Scientist: The target is phosphoribosyl-ATP pyrophosphohydrolase from Alphaproteobacteria: MNNDTANVTLASLSDKIVRVSDIYAERFDIDRDDLWHLAKLAEELGELNAAFLSMSGRGRKRGRSEAEISVAVQSEVADLFAHLLLFAQHLDIDIVRALEKKWFAHFCAKEPNSAICNKENTP

The starting design is a 67-residue minibinder: GRFEDYLDEYEDKLEEFRDLMDEVEEEARKSGKSISEVLRKSPEFYRLDQELAQLAAKLFQLYAESQ

How does it sit?

Colleague: All structures and binding effects here are computed, not measured. Binder helix 1 runs along the target's helix, with its beginning near the target's arginine-rich loop, Arg58 to Arg62. Helix 2 meets target Asp31 to Trp36, and helix 3 lies against target Asn49, Phe52 and Leu53.

Scientist: Consider binder glutamate 23 to lysine and serine 66 to alanine. Glu23 has no steady contact, while Ser66 touches target Arg58. Does this raise, lower or preserve binding?

Colleague: It is predicted to preserve it, and the starting design stays. Ala66 only grazes that arginine, so the contact seems dispensable.

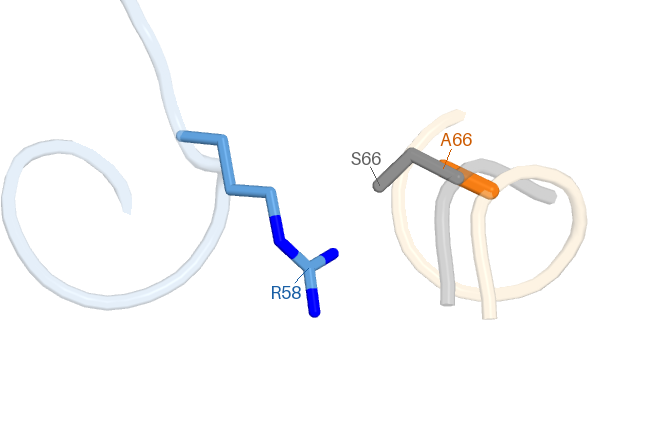
Serine 66 to alanine near target Arg58, with the old side chain gray, the new orange and the target blue. Throughout, dashed lines are the polar contacts of just the one model drawn; the description keeps to bonds found in a majority of the models.

Scientist: Leu7 rests on target Ala50, Leu53 and Ser54, Arg18 pairs with target Glu47, and Phe45 grazes target Ala39. Do leucine 7 to lysine, arginine 18 to glutamate and phenylalanine 45 to tyrosine make association less stable?

Colleague: Yes, far less in the prediction, with no reliable placement. Charge on a nonpolar patch and repulsion from Glu47 are plausible causes.

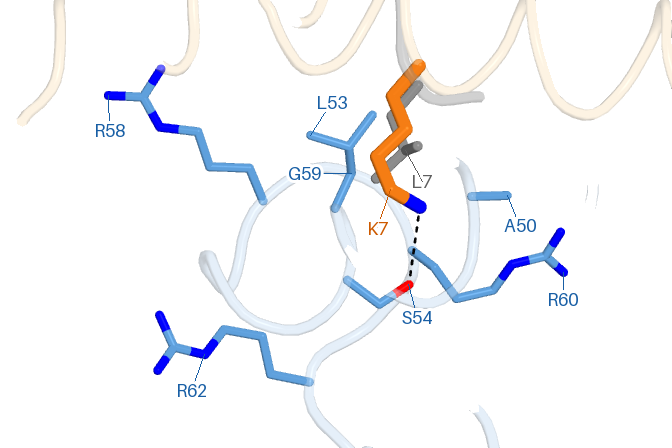
Leucine 7 to lysine near target Ala50, Leu53 and Ser54.

Scientist: Asp49 grazes target Ala42, and Phe60 touches target Asn49. I'm worried leucine 7 to phenylalanine, arginine 18 to lysine, aspartate 49 to tyrosine and phenylalanine 60 to tyrosine might wreck binding. Should I be?

Colleague: No, they are expected to enhance it, and all four carry forward. Phe7 also reaches target Gly59, Lys18 keeps the salt bridge, Tyr49 settles against Ala42, and Tyr60 hydrogen-bonds to target Asn49. Fuller packing and the added bond may share the credit.

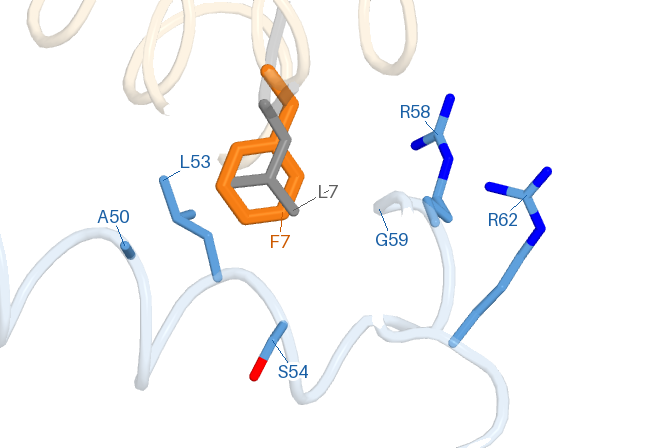
Leucine 7 to phenylalanine near target Ala50, Leu53 and Gly59.

Scientist: Glu4 now pairs with target Arg58, Tyr10 hydrogen-bonds to target Asn49, and Met21 touches target Ala39. Do glutamate 4 to threonine, phenylalanine 7 to leucine, tyrosine 10 to histidine and methionine 21 to tyrosine weaken binding?

Colleague: Yes, predicted binding falls sharply, and the pose is uncertain. Threonine cannot form the salt bridge, and histidine may not reach Asn49, but no cause is isolated.

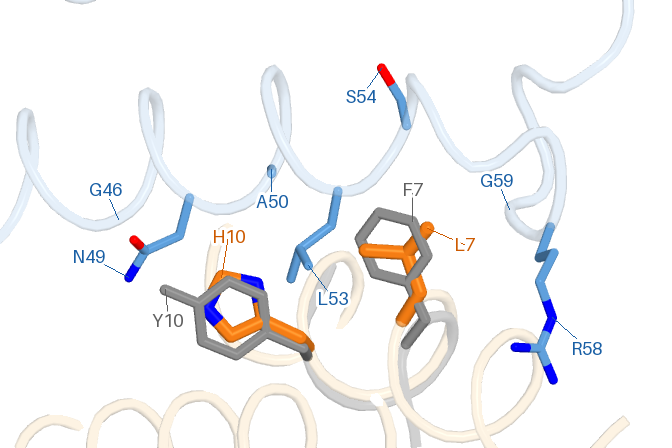
Phenylalanine 7 to leucine and tyrosine 10 to histidine, overlaid on the earlier pose near target Asn49 and Leu53.

Scientist: After glutamate 4 to aspartate alone, shortening the partner of target Arg58, does binding go down?

Colleague: No, it stays level in the prediction, so Glu4 remains. Asp4 pairs with target Arg62 instead, perhaps an even trade.

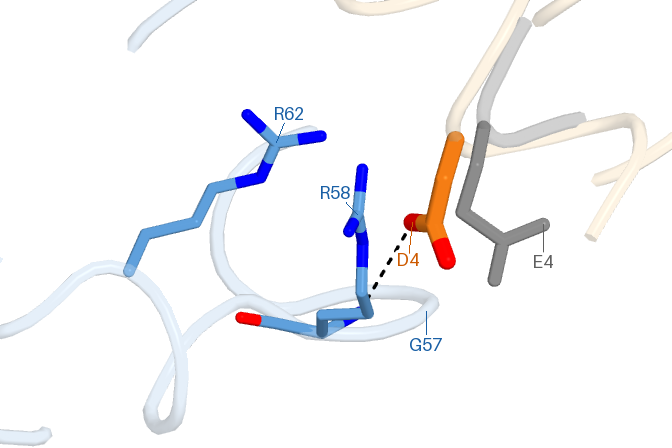
Glutamate 4 to aspartate near target Arg58 and Arg62.

Scientist: Characterise glutamate 4 to aspartate together with lysine 41 to glutamate. Lys41, on helix 2, has no lasting target contact.

Colleague: Favourable: modelled binding improves, and both are kept. Asp4 hydrogen-bonds to the backbone of target Arg58. The previous trial points to Glu41 as the difference, though it makes no steady contact that would explain why.

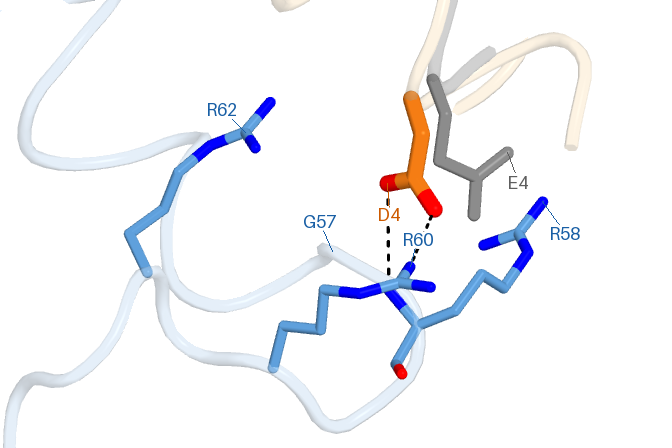
Glutamate 4 to aspartate near target Gly57 and Arg58.

Scientist: Consider aspartate 4 to histidine and glutamate 25 to aspartate. Asp4 holds that backbone, while Glu25 touches target Ile30 and hydrogen-bonds to target Trp36. What happens to binding?

Colleague: It is predicted to drop steeply, with no dependable pose. Histidine removes an acid beside the arginines, and aspartate may be too short to reach Trp36.

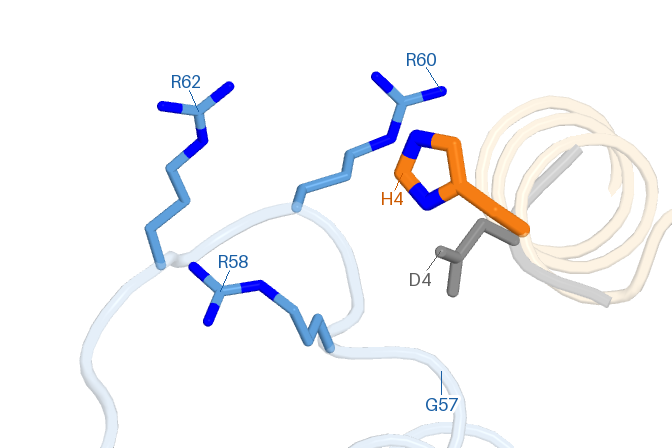
Aspartate 4 to histidine near target Arg58, Arg60 and Arg62.

Scientist: Do aspartate 4 to glutamate and tyrosine 60 to phenylalanine, replacing hydrogen-bond partners of target Arg58 and Asn49, make association less stable?

Colleague: Yes, computed stability declines. Both new residues still touch those partners but lose the hydrogen bonds, which suggests packing alone is worth less here.

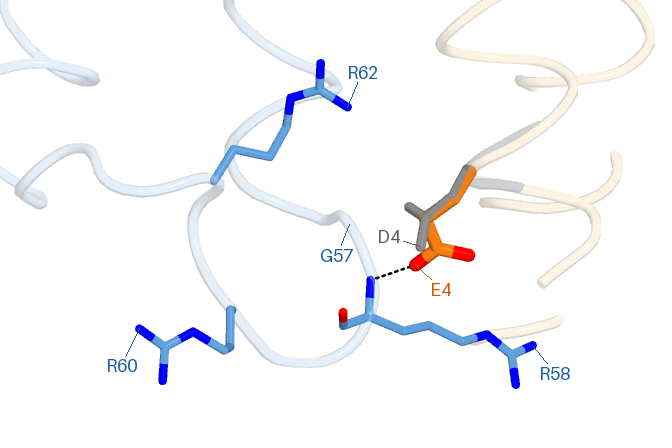
Aspartate 4 to glutamate near target Gly57 and Arg58.

Scientist: Glu11 pairs with target Arg62, Phe17 lies on target Glu43, and Ser36 hydrogen-bonds to target Asp33 and Leu35. Should I worry about glutamate 11 to aspartate, phenylalanine 17 to isoleucine and serine 36 to proline?

Colleague: Yes, binding is predicted to worsen greatly, and the placement is unreliable. Proline lacks serine's hydroxyl and backbone NH, making it a suspect, though the other mutations may contribute.

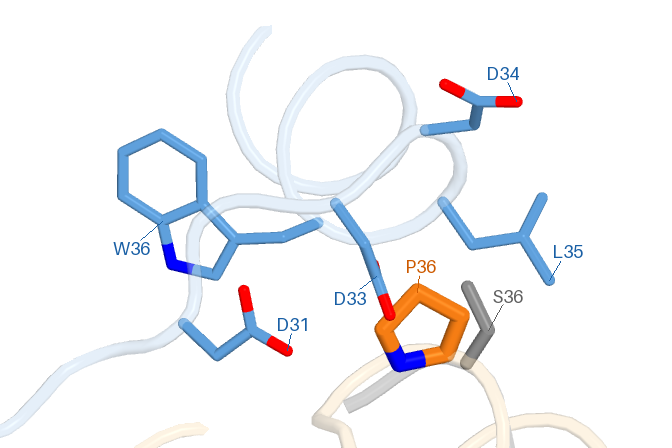
Serine 36 to proline, overlaid on the earlier pose near target Asp33 and Leu35.

Scientist: Do aspartate 4 to threonine, lysine 18 to glutamine and glutamate 25 to leucine weaken binding? The originals bond to target Arg58, Glu47 and Trp36, respectively.

Colleague: Yes, by a large predicted margin. Thr4 hardly reaches Arg58, Gln18 swaps the salt bridge for a hydrogen bond, and Leu25 touches target Ile30 without bonding to Trp36. These polar losses probably add up.

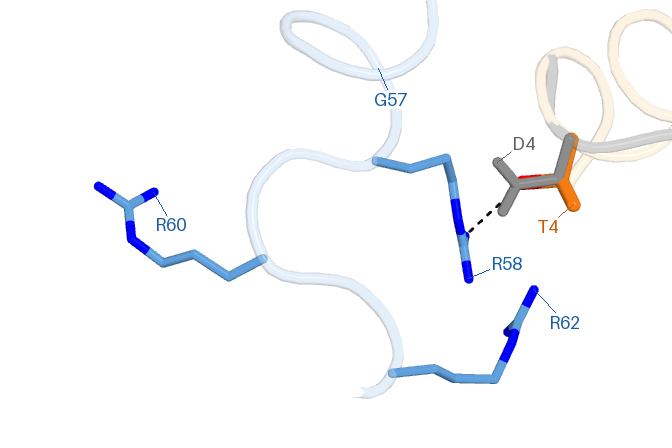
Aspartate 4 to threonine near target Gly57 and Arg58.

Scientist: Ile35 meets target Asp33 and Trp36, and Leu39 touches target Leu35. After aspartate 4 to tyrosine, lysine 18 to tyrosine, isoleucine 35 to arginine and leucine 39 to methionine, does binding go down?

Colleague: Yes, modelled binding goes far down. Without a trustworthy pose the cause is unclear, but two charges that complement the target are gone.

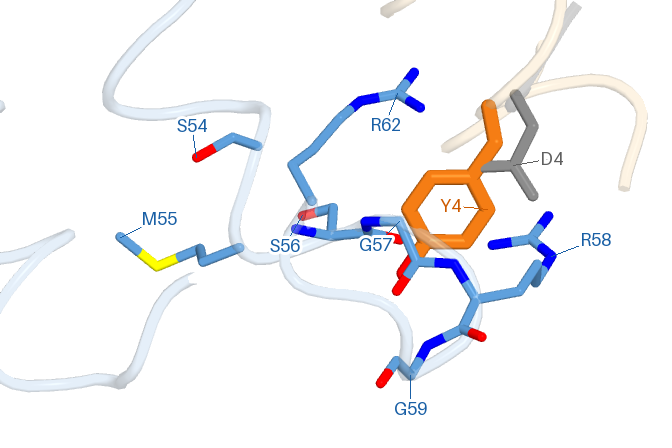
Aspartate 4 to tyrosine, overlaid on the earlier pose near target Gly57, Arg58 and Gly59.

Scientist: Characterise aspartate 4 to histidine, lysine 18 to methionine, leucine 39 to tyrosine and phenylalanine 45 to leucine. The originals contact target Arg58, Glu47, Leu35 and Ala39, respectively.

Colleague: Unfavourable: predicted binding suffers badly, and no convincing arrangement emerges. The same two charges disappear, and altered packing may compound that.

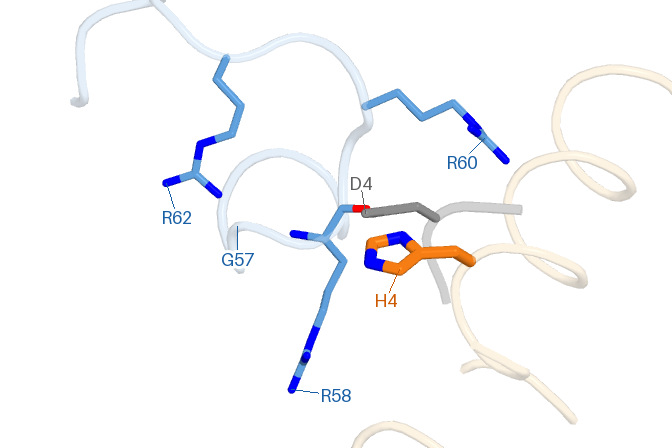
Aspartate 4 to histidine near target Arg58 and Arg62.

Scientist: Consider glutamate 16 to arginine, at a helix 1 position without steady target contact. Does it raise, lower or preserve binding?

Colleague: It raises predicted binding and joins the best design so far. Arg16 has no steady partner either, so contacts don't explain it. Longer-range attraction to target Glu43 and Glu47 is one possibility.

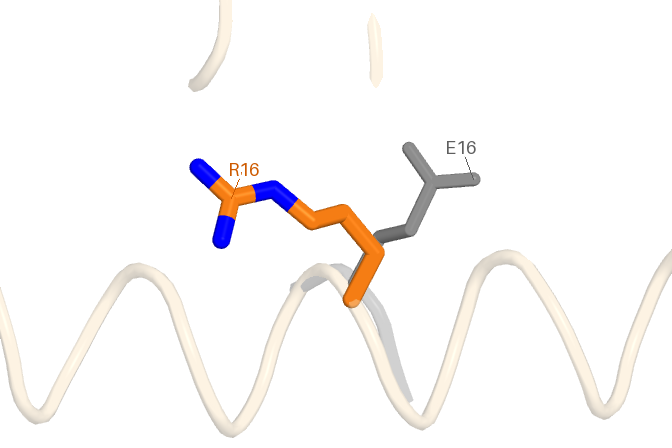
Glutamate 16 to arginine, with no target residue close enough to draw.

Scientist: Do isoleucine 35 to threonine, arginine 40 to leucine and proline 43 to alanine make association less stable? Only Ile35 consistently touches the target, at Trp36.

Colleague: No, it is predicted to become more stable, and all three are kept. Thr35 retains that contact and hydrogen-bonds to target Asp31 and Asp33, Leu40 leans on target Leu35, and Ala43 has no steady partner. Both loop bonding and nonpolar packing plausibly help.

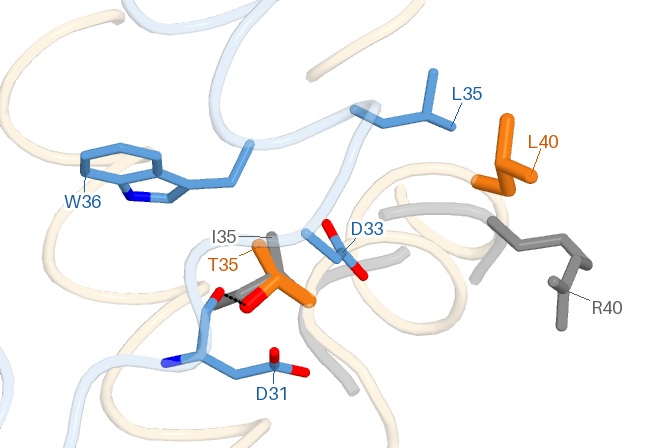
Isoleucine 35 to threonine and arginine 40 to leucine near target Asp31, Asp33, Leu35 and Trp36.

Scientist: Asp8 has a backbone hydrogen bond with target Arg60, and Tyr10 bonds to target Asn49 and covers target Ala50. Might aspartate 8 to tyrosine and tyrosine 10 to aspartate wreck binding?

Colleague: Yes, it is expected to worsen severely, leaving the pose unresolved. Replacing the ring against the target's helix with a short acid is a likely cost, though Tyr8 may also hurt.

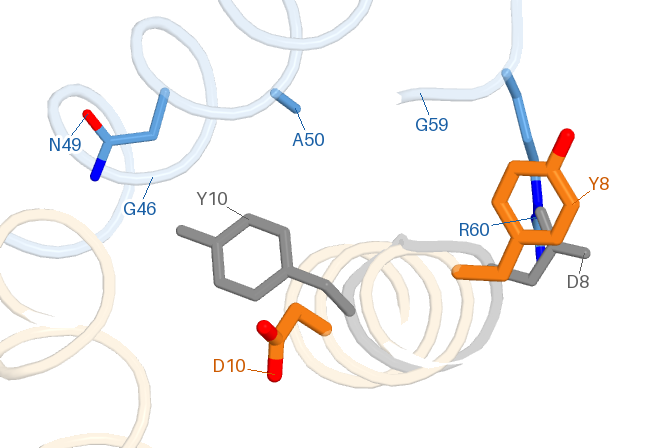
Aspartate 8 to tyrosine and tyrosine 10 to aspartate near target Asn49, Ala50 and Arg60.

Scientist: Do aspartate 8 to glutamate, tyrosine 10 to phenylalanine, threonine 35 to alanine and tyrosine 60 to phenylalanine weaken binding? Both tyrosine hydroxyls bond to target Asn49, and threonine's to the backbone of target Asp31.

Colleague: Yes, the prediction is weaker. The rings still pack and Ala35 keeps its backbone bonds, but all three hydroxyl bonds vanish, and Glu8 loses target Arg60. Those lost bonds probably account for it together.

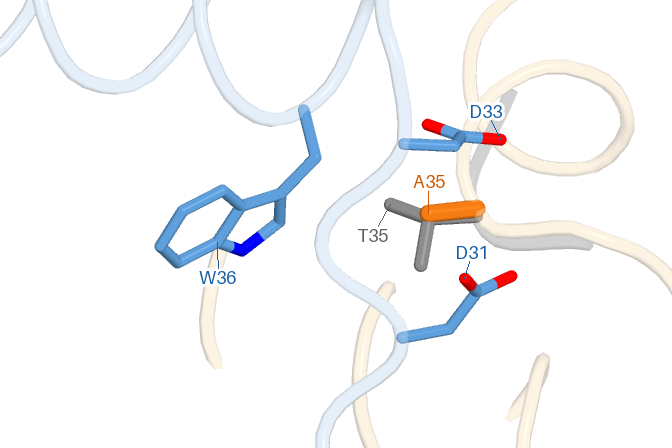
Threonine 35 to alanine near target Asp31, Asp33 and Trp36.

Scientist: Leu39 rests against target Leu35. After leucine 39 to phenylalanine, does binding go down?

Colleague: Yes, computed binding goes down, although Phe39 also touches target Trp36 and Ala39. The contacts don't explain the loss; perhaps the rigid ring fits less comfortably.

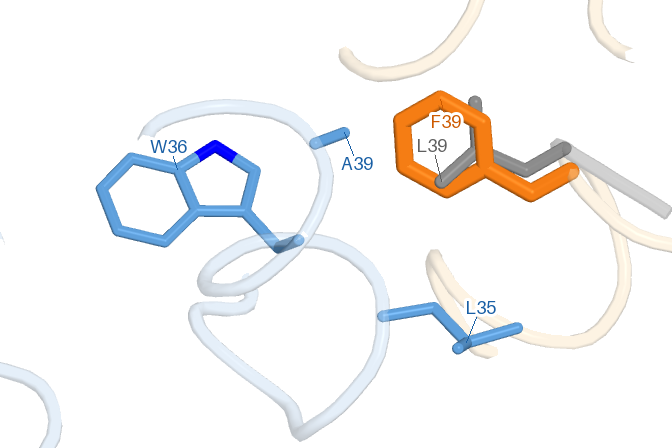
Leucine 39 to phenylalanine near target Leu35, Trp36 and Ala39.

Scientist: Which design is best overall?

Colleague: The one carrying Asp4, Phe7, Arg16, Lys18, Thr35, Leu40, Glu41, Ala43, Tyr49 and Tyr60. It has a confidently modelled interface and is predicted to bind far better than the start: GRFDDYFDEYEDKLERFKDLMDEVEEEARKSGKSTSEVLLESAEFYRLYQELAQLAAKLYQLYAESQ

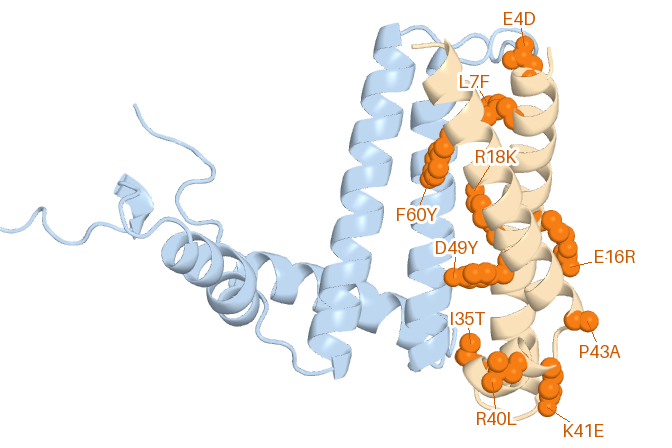
The final complex, with the target pale blue, the binder pale orange and side chains that differ from the start as orange spheres.

Scientist: What does this target want from a binder?

Colleague: The predictions favour complementary charges along binder helix 1: Asp4, Glu11 and Asp12 toward the target's arginine-rich loop, and a positive residue at 18 toward target Glu47. They favour aromatic packing along the target's helix, from binder Phe7, Phe17, Tyr49 and Tyr63, with tyrosines at 10 and 60 bonding to target Asn49.

At the other end, they favour binder Glu25 reaching target Trp36, small hydroxyl residues at 35 and 36 against target Asp31 and Asp33, and leucines at 39 and 40 against target Leu35. Binder Arg16 and Glu41 appear to help without steady contact.

They disfavour phenylalanine at 39. They also argue against removing the charges at 4 and 18, stripping the bonding hydroxyls, or placing lysine at 7 or proline at 36, though those warnings rest on combined mutations.